The binder covers a patch of β-sheet, together with the loops beside it, on a DUF3168 domain-containing protein from an unclassified Thermoanaerobacterium. The strands present a mixture of polar, charged and hydrophobic side chains, and the loops add further residues of each kind. Every structure and binding effect described here is a computational prediction, not a measurement.

Target sequence: MSNIYELIYNTLISLGYPVREQGTFGNTEMLPETFITYQIINETNDTHYDNKIASTTTRVQLVLYSKKPAIKQSADQLFRSVMLPAGFLRVSGRDLPFNQDTGHYGYTSDYIFYKEE

Starting binder, a helical minibinder of 69 residues: QLEKELEELKRKAIYFFFNYQQLKNLADAFDDGDGPEVAAIYARKAERFYNQGKYYKREIKRLEALIKQ

The predicted pose of the binder on its target:
Amino acid sequence: MSNIYELIYNTLISLGYPVREQGTFGNTEMLPETFITYQIINETNDTHYDNKIASTTTRVQLVLYSKKPAIKQSADQLFRSVMLPAGFLRVSGRDLPFNQDTGHYGYTSDYIFYKEE
Amino acid sequence: QLEKELEELKRKAIYFFFNYQQLKNLADAFDDGDGPEVAAIYARKAERFYNQGKYYKREIKRLEALIKQ
Repeated sequence: MSNIYELIYNTLISLGYPVREQGTFGNTEMLPETFITYQIINETNDTHYDNKIASTTTRVQLVLYSKKPAIKQSADQLFRSVMLPAGFLRVSGRDLPFNQDTGHYGYTSDYIFYKEE
Repeated sequence: QLEKELEELKRKAIYFFFNYQQLKNLADAFDDGDGPEVAAIYARKAERFYNQGKYYKREIKRLEALIKQ
């Protein structure tokens, strides 16, 4: 099985938009019209009686940015369509304020992934 | 020459304001969770990015005025 970063990326890229880990855009880089970012927020472990890891829960924050409001309005449905079948569970979602400097609408949503070891 | 400098400043302003929004969204996620001290760190970092973006916006305004002359 690929690591959790590869799983998140491969799941999101199937939507057909550029996908980047948060913070990886350069200061001379143009932002796409529509794109998705992800950031692992938290990773927690449960342990067995022998102090070996029994399970891992990963929480990931997703954001869809788009200059087109209709795409942003569909963002939750788009995320659910790929994340839920991939084994993620939705925890939260909300609109971001319109970014007047970049011209993007935004929708952010957190998902969790539970893995038994 | 001035137009090239103006474009570069616009790209820098975009970079800092975009990162400001991302850092703020990240801070909000920790504040919702169990890490208010971590949230504060990201919020302070976001504020520094915001201030840098404002600096570049002022420089853009000055350069646009020069181009009009």

The starting binder has no reliably modelled position on the target. Each design is made from the baseline, meaning the best design so far, and compared with it. All edits are to the binder and lie in its first helix unless stated otherwise.

## Design 1: Phe18Ile

Phe18Ile is predicted to be a loss for binding. It replaces an aromatic ring with a smaller, β-branched side chain that is generally less at home in a helix. Neither version docks reliably, so contacts cannot explain the result. The starting binder remains the baseline.

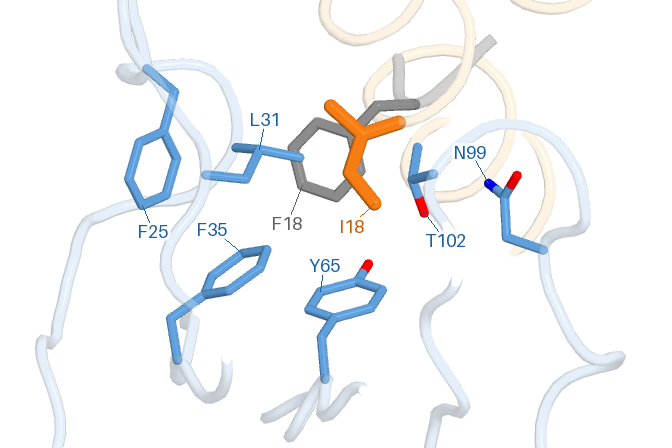
Phe18Ile, with the old side chain in gray, the new one in orange, and target residues including Phe25, Leu31, Phe35 and Tyr65 in blue. Each close-up shows one of several predicted models, with close polar atoms joined by dashes; the text follows the consensus of the predictions, so the two can differ.

## Design 2: Gly33Leu

In terms of predicted binding, Gly33Leu leaves the binder about on par with the baseline. Leucine adds hydrophobic surface and usually favors a helix more than glycine does, but the binder still finds no settled position. The edit is not kept.

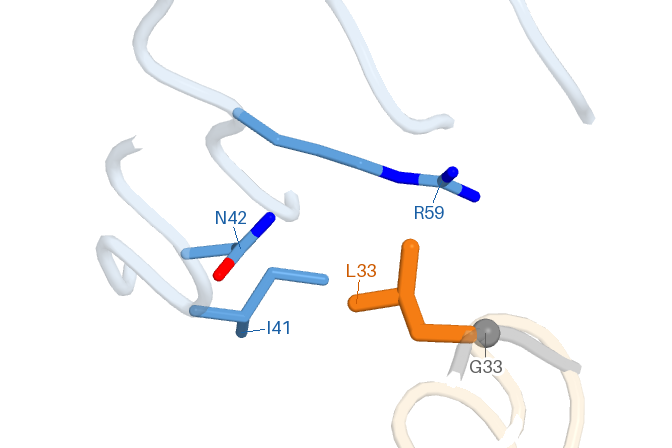
Gly33Leu, with target Ile41, Asn42 and Arg59.

## Design 3: Asn25Arg and Leu26Phe

For Asn25Arg with Leu26Phe, the computed consequence is that binding worsens. Both neighboring side chains grow, and one acquires a positive charge. Without a dependable model of either complex, the cause is unclear, and the baseline stands.

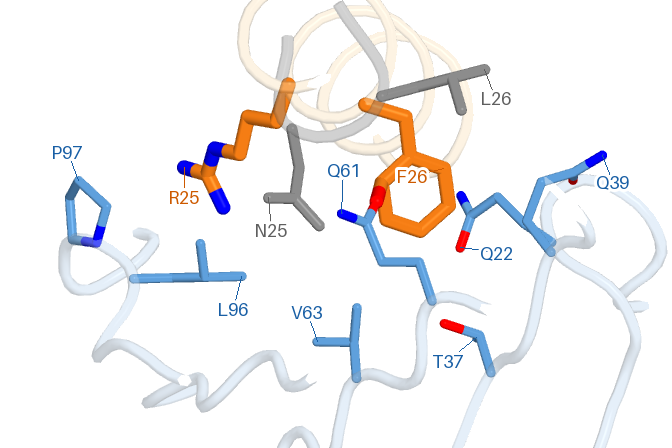
Asn25Arg and Leu26Phe, with target residues including Gln22, Gln39, Gln61 and Leu96.

## Design 4: Phe18Trp and Gln21Ser

Carrying Phe18Trp and Gln21Ser, the binder is expected to attach less firmly. One edit enlarges an aromatic ring, and the other shortens a polar side chain. Docking remains uncertain and the two effects cannot be separated, so neither is singled out. Both edits are dropped.

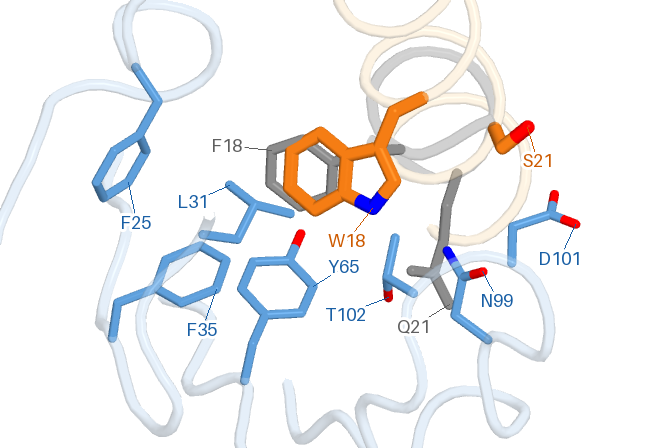
Phe18Trp and Gln21Ser, with target residues including Phe25, Phe35, Tyr65 and Asn99.

## Design 5: Arg11Leu and Leu23Phe

With Arg11Leu and Leu23Phe, the binder's predicted grip is tighter than before. It now takes a well-defined position, with its Leu11 resting against target Met30 and its Phe23 grazing target Gln22. Leucine plausibly suits the nonpolar methionine better than a charged arginine does, although the gain can only be assigned to the pair. Both edits enter the baseline.

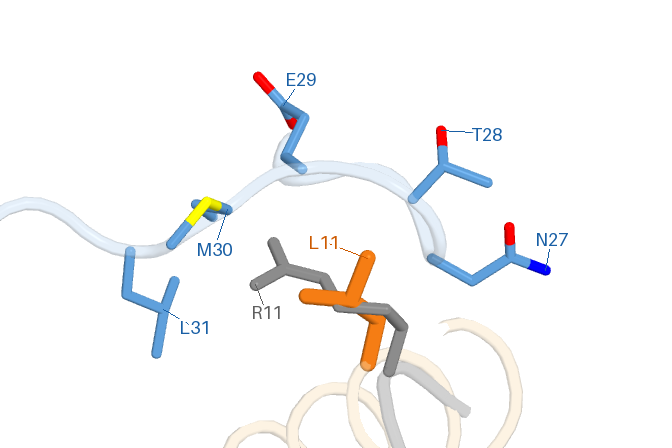
Arg11Leu, with target Asn27, Thr28, Glu29, Met30 and Leu31.

## Design 6: Ile14Asp

Ile14Asp is, by prediction, a large loss for binding. In the baseline, binder Ile14 nestles against target Leu31 and Thr102, whereas the variant no longer docks in a defined way. Aspartate probably removes that nonpolar packing and puts a charge where shedding water is costly. Ile14 is retained.

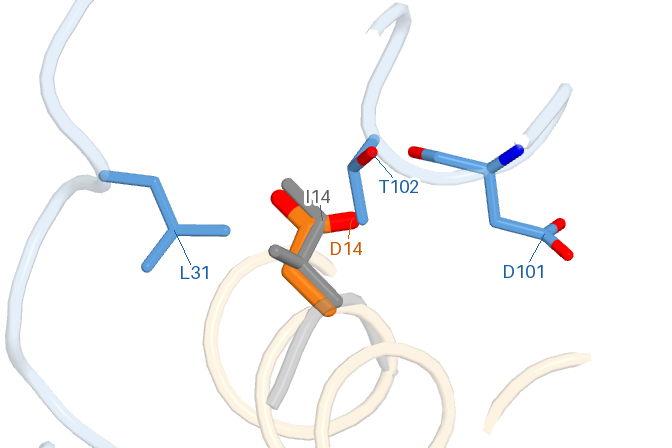
Ile14Asp, superimposed on the baseline complex, with target Leu31, Asp101 and Thr102.

## Design 7: Gln22Gly and Leu26Thr

In modelled binding, Gln22Gly and Leu26Thr make the binder superior to the baseline. Beforehand, binder Gln22 lies against the target's own Gln22, shares a backbone hydrogen bond with it, and also bonds to target Thr37. Glycine only brushes target Gln22 and Tyr65. At binder position 26, leucine's packing against target Gln39 gives way to threonine's hydrogen bonds with target Gln22 and Gln61.

Elsewhere, binder Gln21 gains packing against target Asn99, and binder Phe23 settles onto target Gln22 and Gly23. The smaller residues may let the helix seat more closely while offering a hydroxyl to the target's glutamines. Their separate shares are unknown, and both edits are carried forward.

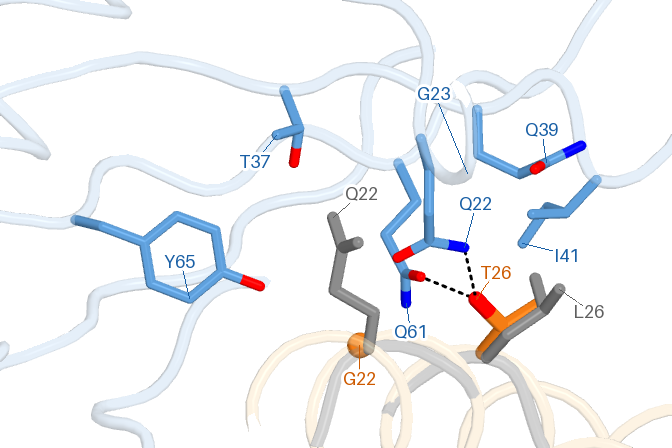
Gln22Gly and Leu26Thr, with target residues including Gln22, Thr37, Gln39 and Gln61.

## Design 8: Phe23Met and Phe30Arg

The predicted consequence of Phe23Met with Phe30Arg is that binding worsens sharply. In the baseline, binder Phe23 covers target Gln22 and Gly23, and binder Phe30 meets target Ile41. Without these rings, the binder cannot be placed reliably. Methionine lacks a flat face to lay on the loop, and arginine is a poor match for isoleucine, so either edit could be responsible. Neither is kept.

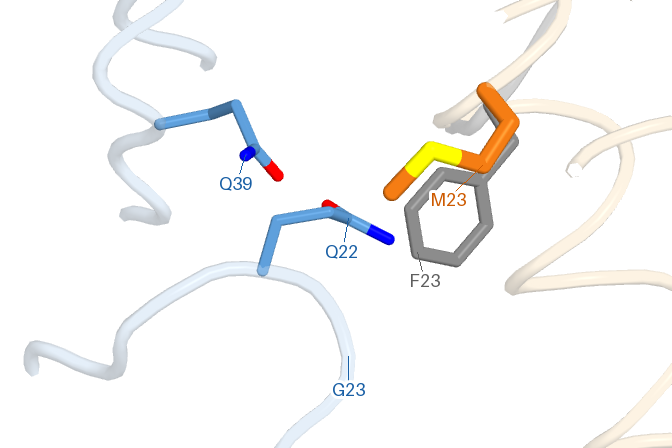
Phe23Met, with target Gln22, Gly23 and Gln39.

## Design 9: Glu8Asp and Lys57Arg

Carrying Glu8Asp and, in its second helix, Lys57Arg, the binder is predicted to attach less firmly. Both edits preserve charge. Binder Glu8 just reaches target Thr28, while the shorter aspartate makes no lasting contact. Binder Arg57 keeps the salt bridge that lysine forms with target Asp101. These small differences do not clearly account for the loss, and the baseline is unchanged.

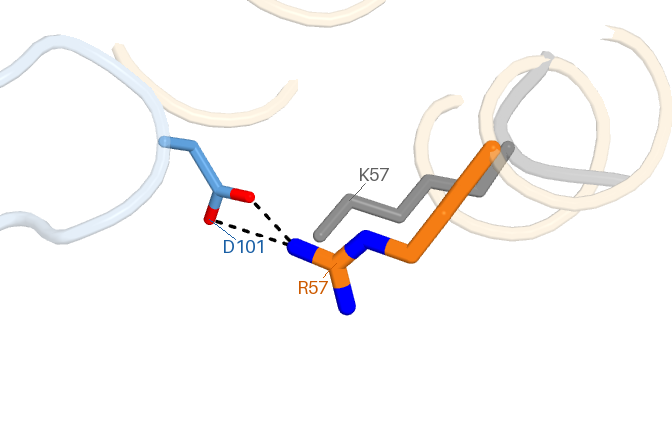
Lys57Arg, with target Asp101.

## Design 10: Asn19Arg and Asn25Arg

With Asn19Arg and Asn25Arg, the computed grip is far looser than before. Binder Asn19 only skims target Gly23, but binder Asn25 hydrogen-bonds to target Gln61, Arg94 and Thr108 and fits against Leu96 and Thr108. The variant has no settled position.

An arginine at binder position 25 is probably too long for this network and may repel target Arg94. That reading agrees with design 3, although both designs include a second edit. The asparagines stay.

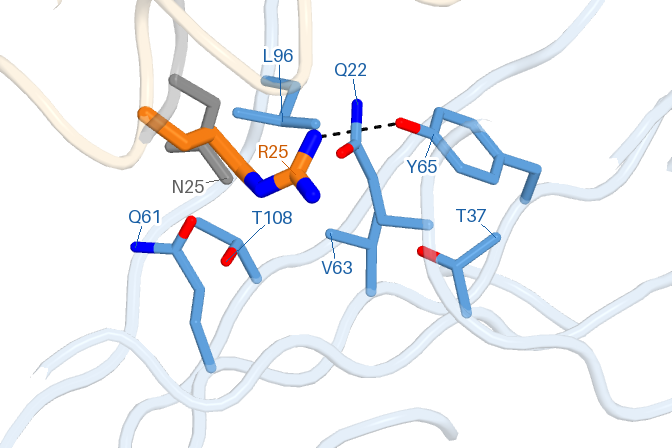
Asn25Arg, with target residues including Gln61, Val63, Leu96 and Thr108.

## Design 11: Gly33Leu

On the present baseline, Gly33Leu is a predicted gain for binding. Neither glycine nor leucine holds a persistent target contact in this comparison, so contacts do not explain it. Leucine may steady the end of the first helix, a benefit that perhaps counts only once the binder docks well, which would fit the neutral result of design 2. The edit joins the baseline.

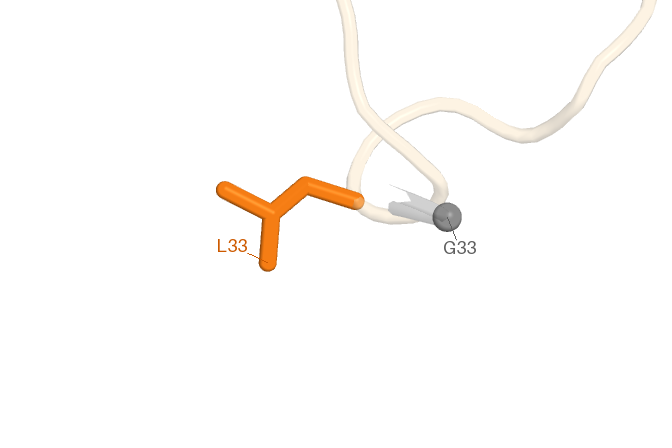
Gly33Leu, with the previous binder superimposed on the new complex and no target residue near enough to be drawn.

## Design 12: Phe18Ile

In terms of expected binding, Phe18Ile makes the binder inferior to the baseline. Binder Phe18 sits among target Phe25, Leu31, Phe35 and Tyr65. Isoleucine keeps most of these partners and adds Thr102, but loses Phe25.

Nearby, binder Tyr15 picks up target Phe25, binder Leu11 gains packing against target Met30, and binder Asn19 bonds to the backbone of target Gly23, while binder Lys12 leaves target Thr28. The new contacts apparently do not compensate, suggesting that a phenyl ring fills this aromatic cluster better. As in design 1, Phe18 stays.

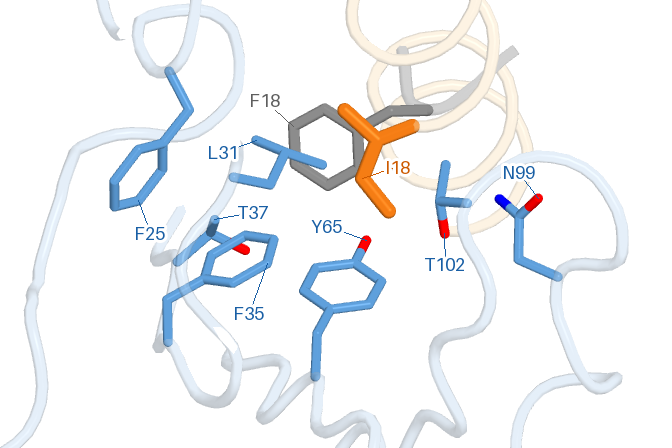
Phe18Ile, with target residues including Phe25, Leu31, Phe35, Tyr65 and Thr102.

## Design 13: Glu8Leu

For Glu8Leu, the modelled consequence is that binding improves. Where glutamate makes only glancing contact with target Thr28, leucine packs against it. A nonpolar side chain likely suits the threonine's methyl group and extends the hydrophobic stripe formed by binder Leu11, Ile14 and Phe18. The edit is carried forward.

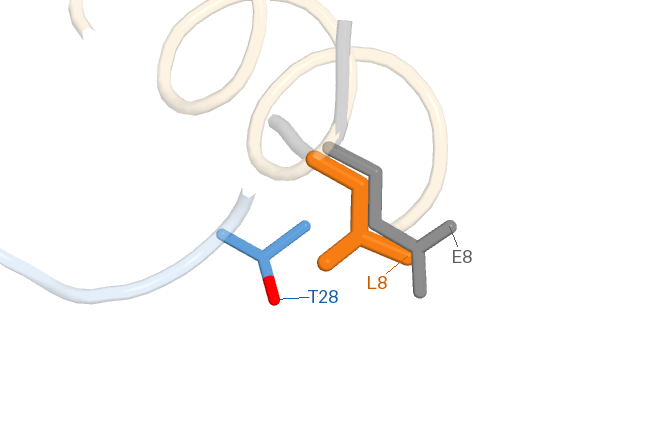
Glu8Leu, with target Thr28.

## Design 14: Phe17Tyr and Thr26Ala

Carrying Phe17Tyr and Thr26Ala, the binder is expected to attach much less firmly. Either ring at binder position 17 lies against target Asp101. At position 26, threonine's hydrogen bonds to target Gln22 and Gln61 are reduced to a backbone bond with Gln61.

Binder Ile14 also trades target Leu31 for Asp101, and binder Gln21 loses its packing against target Asn99, although binder Asn19 and Asn25 gain contacts with target Gln22 and Gln61, respectively. Losing the threonine hydroxyl is a plausible cause, but an effect of the tyrosine cannot be excluded. Both edits are discarded.

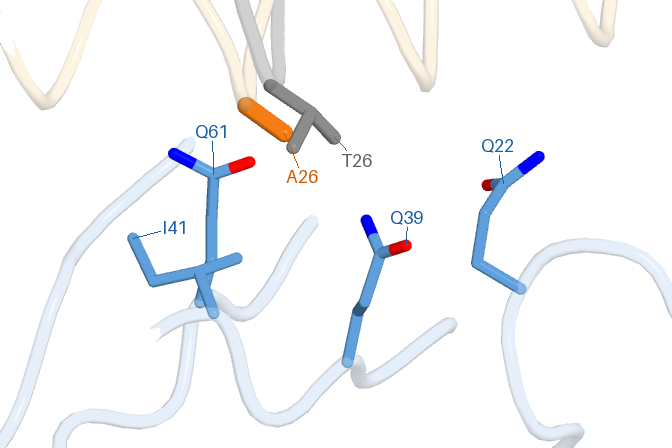
Thr26Ala, with target Gln22, Gln39, Ile41 and Gln61.

## Design 15: Leu11Asn and Asp28Gln

With Leu11Asn and Asp28Gln, the predicted grip is far looser than before. Binder Leu11 rests on target Thr28 and Met30, whereas asparagine merely brushes Asn27. Binder Lys12 also comes away from target Asn27 and Thr28, while binder Ala29 gains contact with target Ile41.

Binder position 28 stays at the fringe of target Arg94 with either residue. The loss of nonpolar packing at position 11 is therefore the likelier cause, though it is not tested alone. The baseline stands.

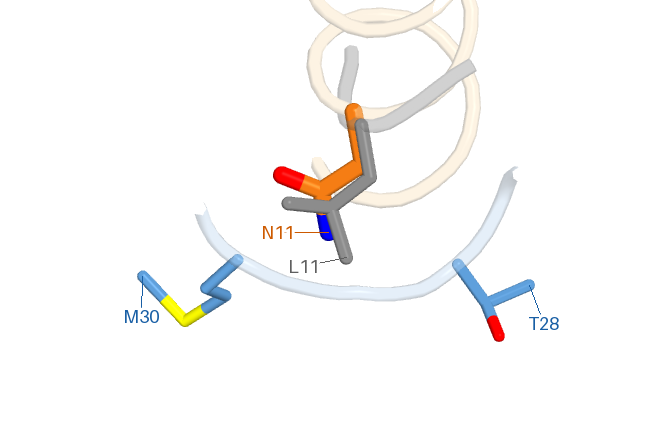
Leu11Asn, with target Thr28 and Met30.

## Design 16: Phe30Asn and Arg44Asp

Phe30Asn with the second-helix edit Arg44Asp is a large computed loss for binding. Asparagine gives up the ring's contact with target Ile41, and binder position 44 has no lasting target contact before or after. Further along the interface, binder Ile14 loses target Leu31 and Thr102, binder Lys12 loses target Thr28, and binder Tyr15 gains contacts with target Glu29 and Met30.

Removing a hydrophobic anchor may let the whole helix shift, consistent with design 8, but the charge reversal could also disturb the binder itself. Neither edit is kept.

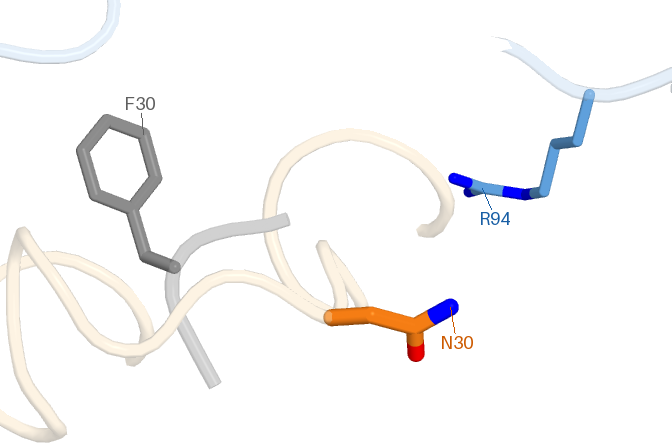
Phe30Asn, with the previous binder superimposed on the new complex and target Arg94 drawn.

## The best design and what the target favors

Design 13 is the best overall and is predicted to bind far better than the starting binder, with a well-defined interface. It carries Glu8Leu, Arg11Leu, Gln22Gly, Leu23Phe, Leu26Thr and Gly33Leu.

Final sequence: QLEKELELLKLKAIYFFFNYQGFKNTADAFDDLDGPEVAAIYARKAERFYNQGKYYKREIKRLEALIKQ

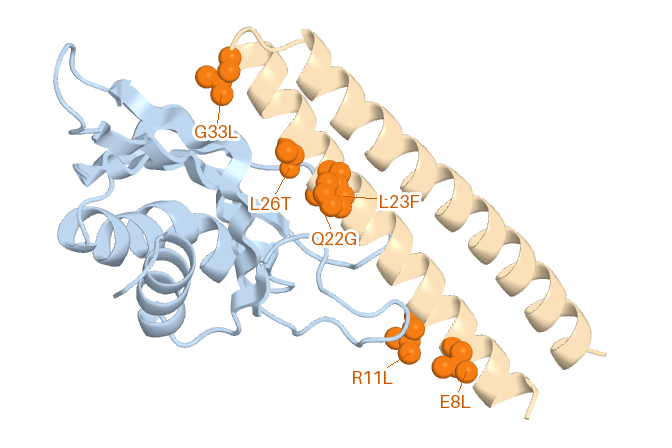
The final complex, with the target in pale blue, the binder in pale orange and side chains that differ from the start as orange spheres.

The predictions favor a first helix with nonpolar contacts on either side of a polar center. Toward the target's loops, binder Leu8 and Leu11 cover target Thr28, with Leu11 also reaching Met30. Binder Ile14 meets target Leu31 and Thr102, and binder Phe18 fills the cluster of target Phe25, Leu31, Phe35 and Tyr65. Further along, binder Phe23 lies over target Gln22 and Gly23, and binder Phe30 over target Ile41. In the final model, binder Leu33 also rests against target Arg59.

At the center, the favored residues are compact. Binder Asn25 hydrogen-bonds to target Gln61, Arg94 and Thr108, and binder Thr26 to target Gln22 and Gln61, with binder Gly22 one turn away. Binder Gln21 adds hydrogen bonds to target Pro97 and Asn99, and binder Lys57 reaches from the second helix to form a salt bridge with target Asp101.

Single edits support the choices at binder positions 8, 14, 18 and 33, while the others rest on paired edits and modelled contacts. Within those limits, the predictions favor avoiding charged or polar residues at 11, 14 and 30, replacement of the phenyl rings at 18 and 23, a long cationic side chain at 25, and loss of the hydroxyl at 26.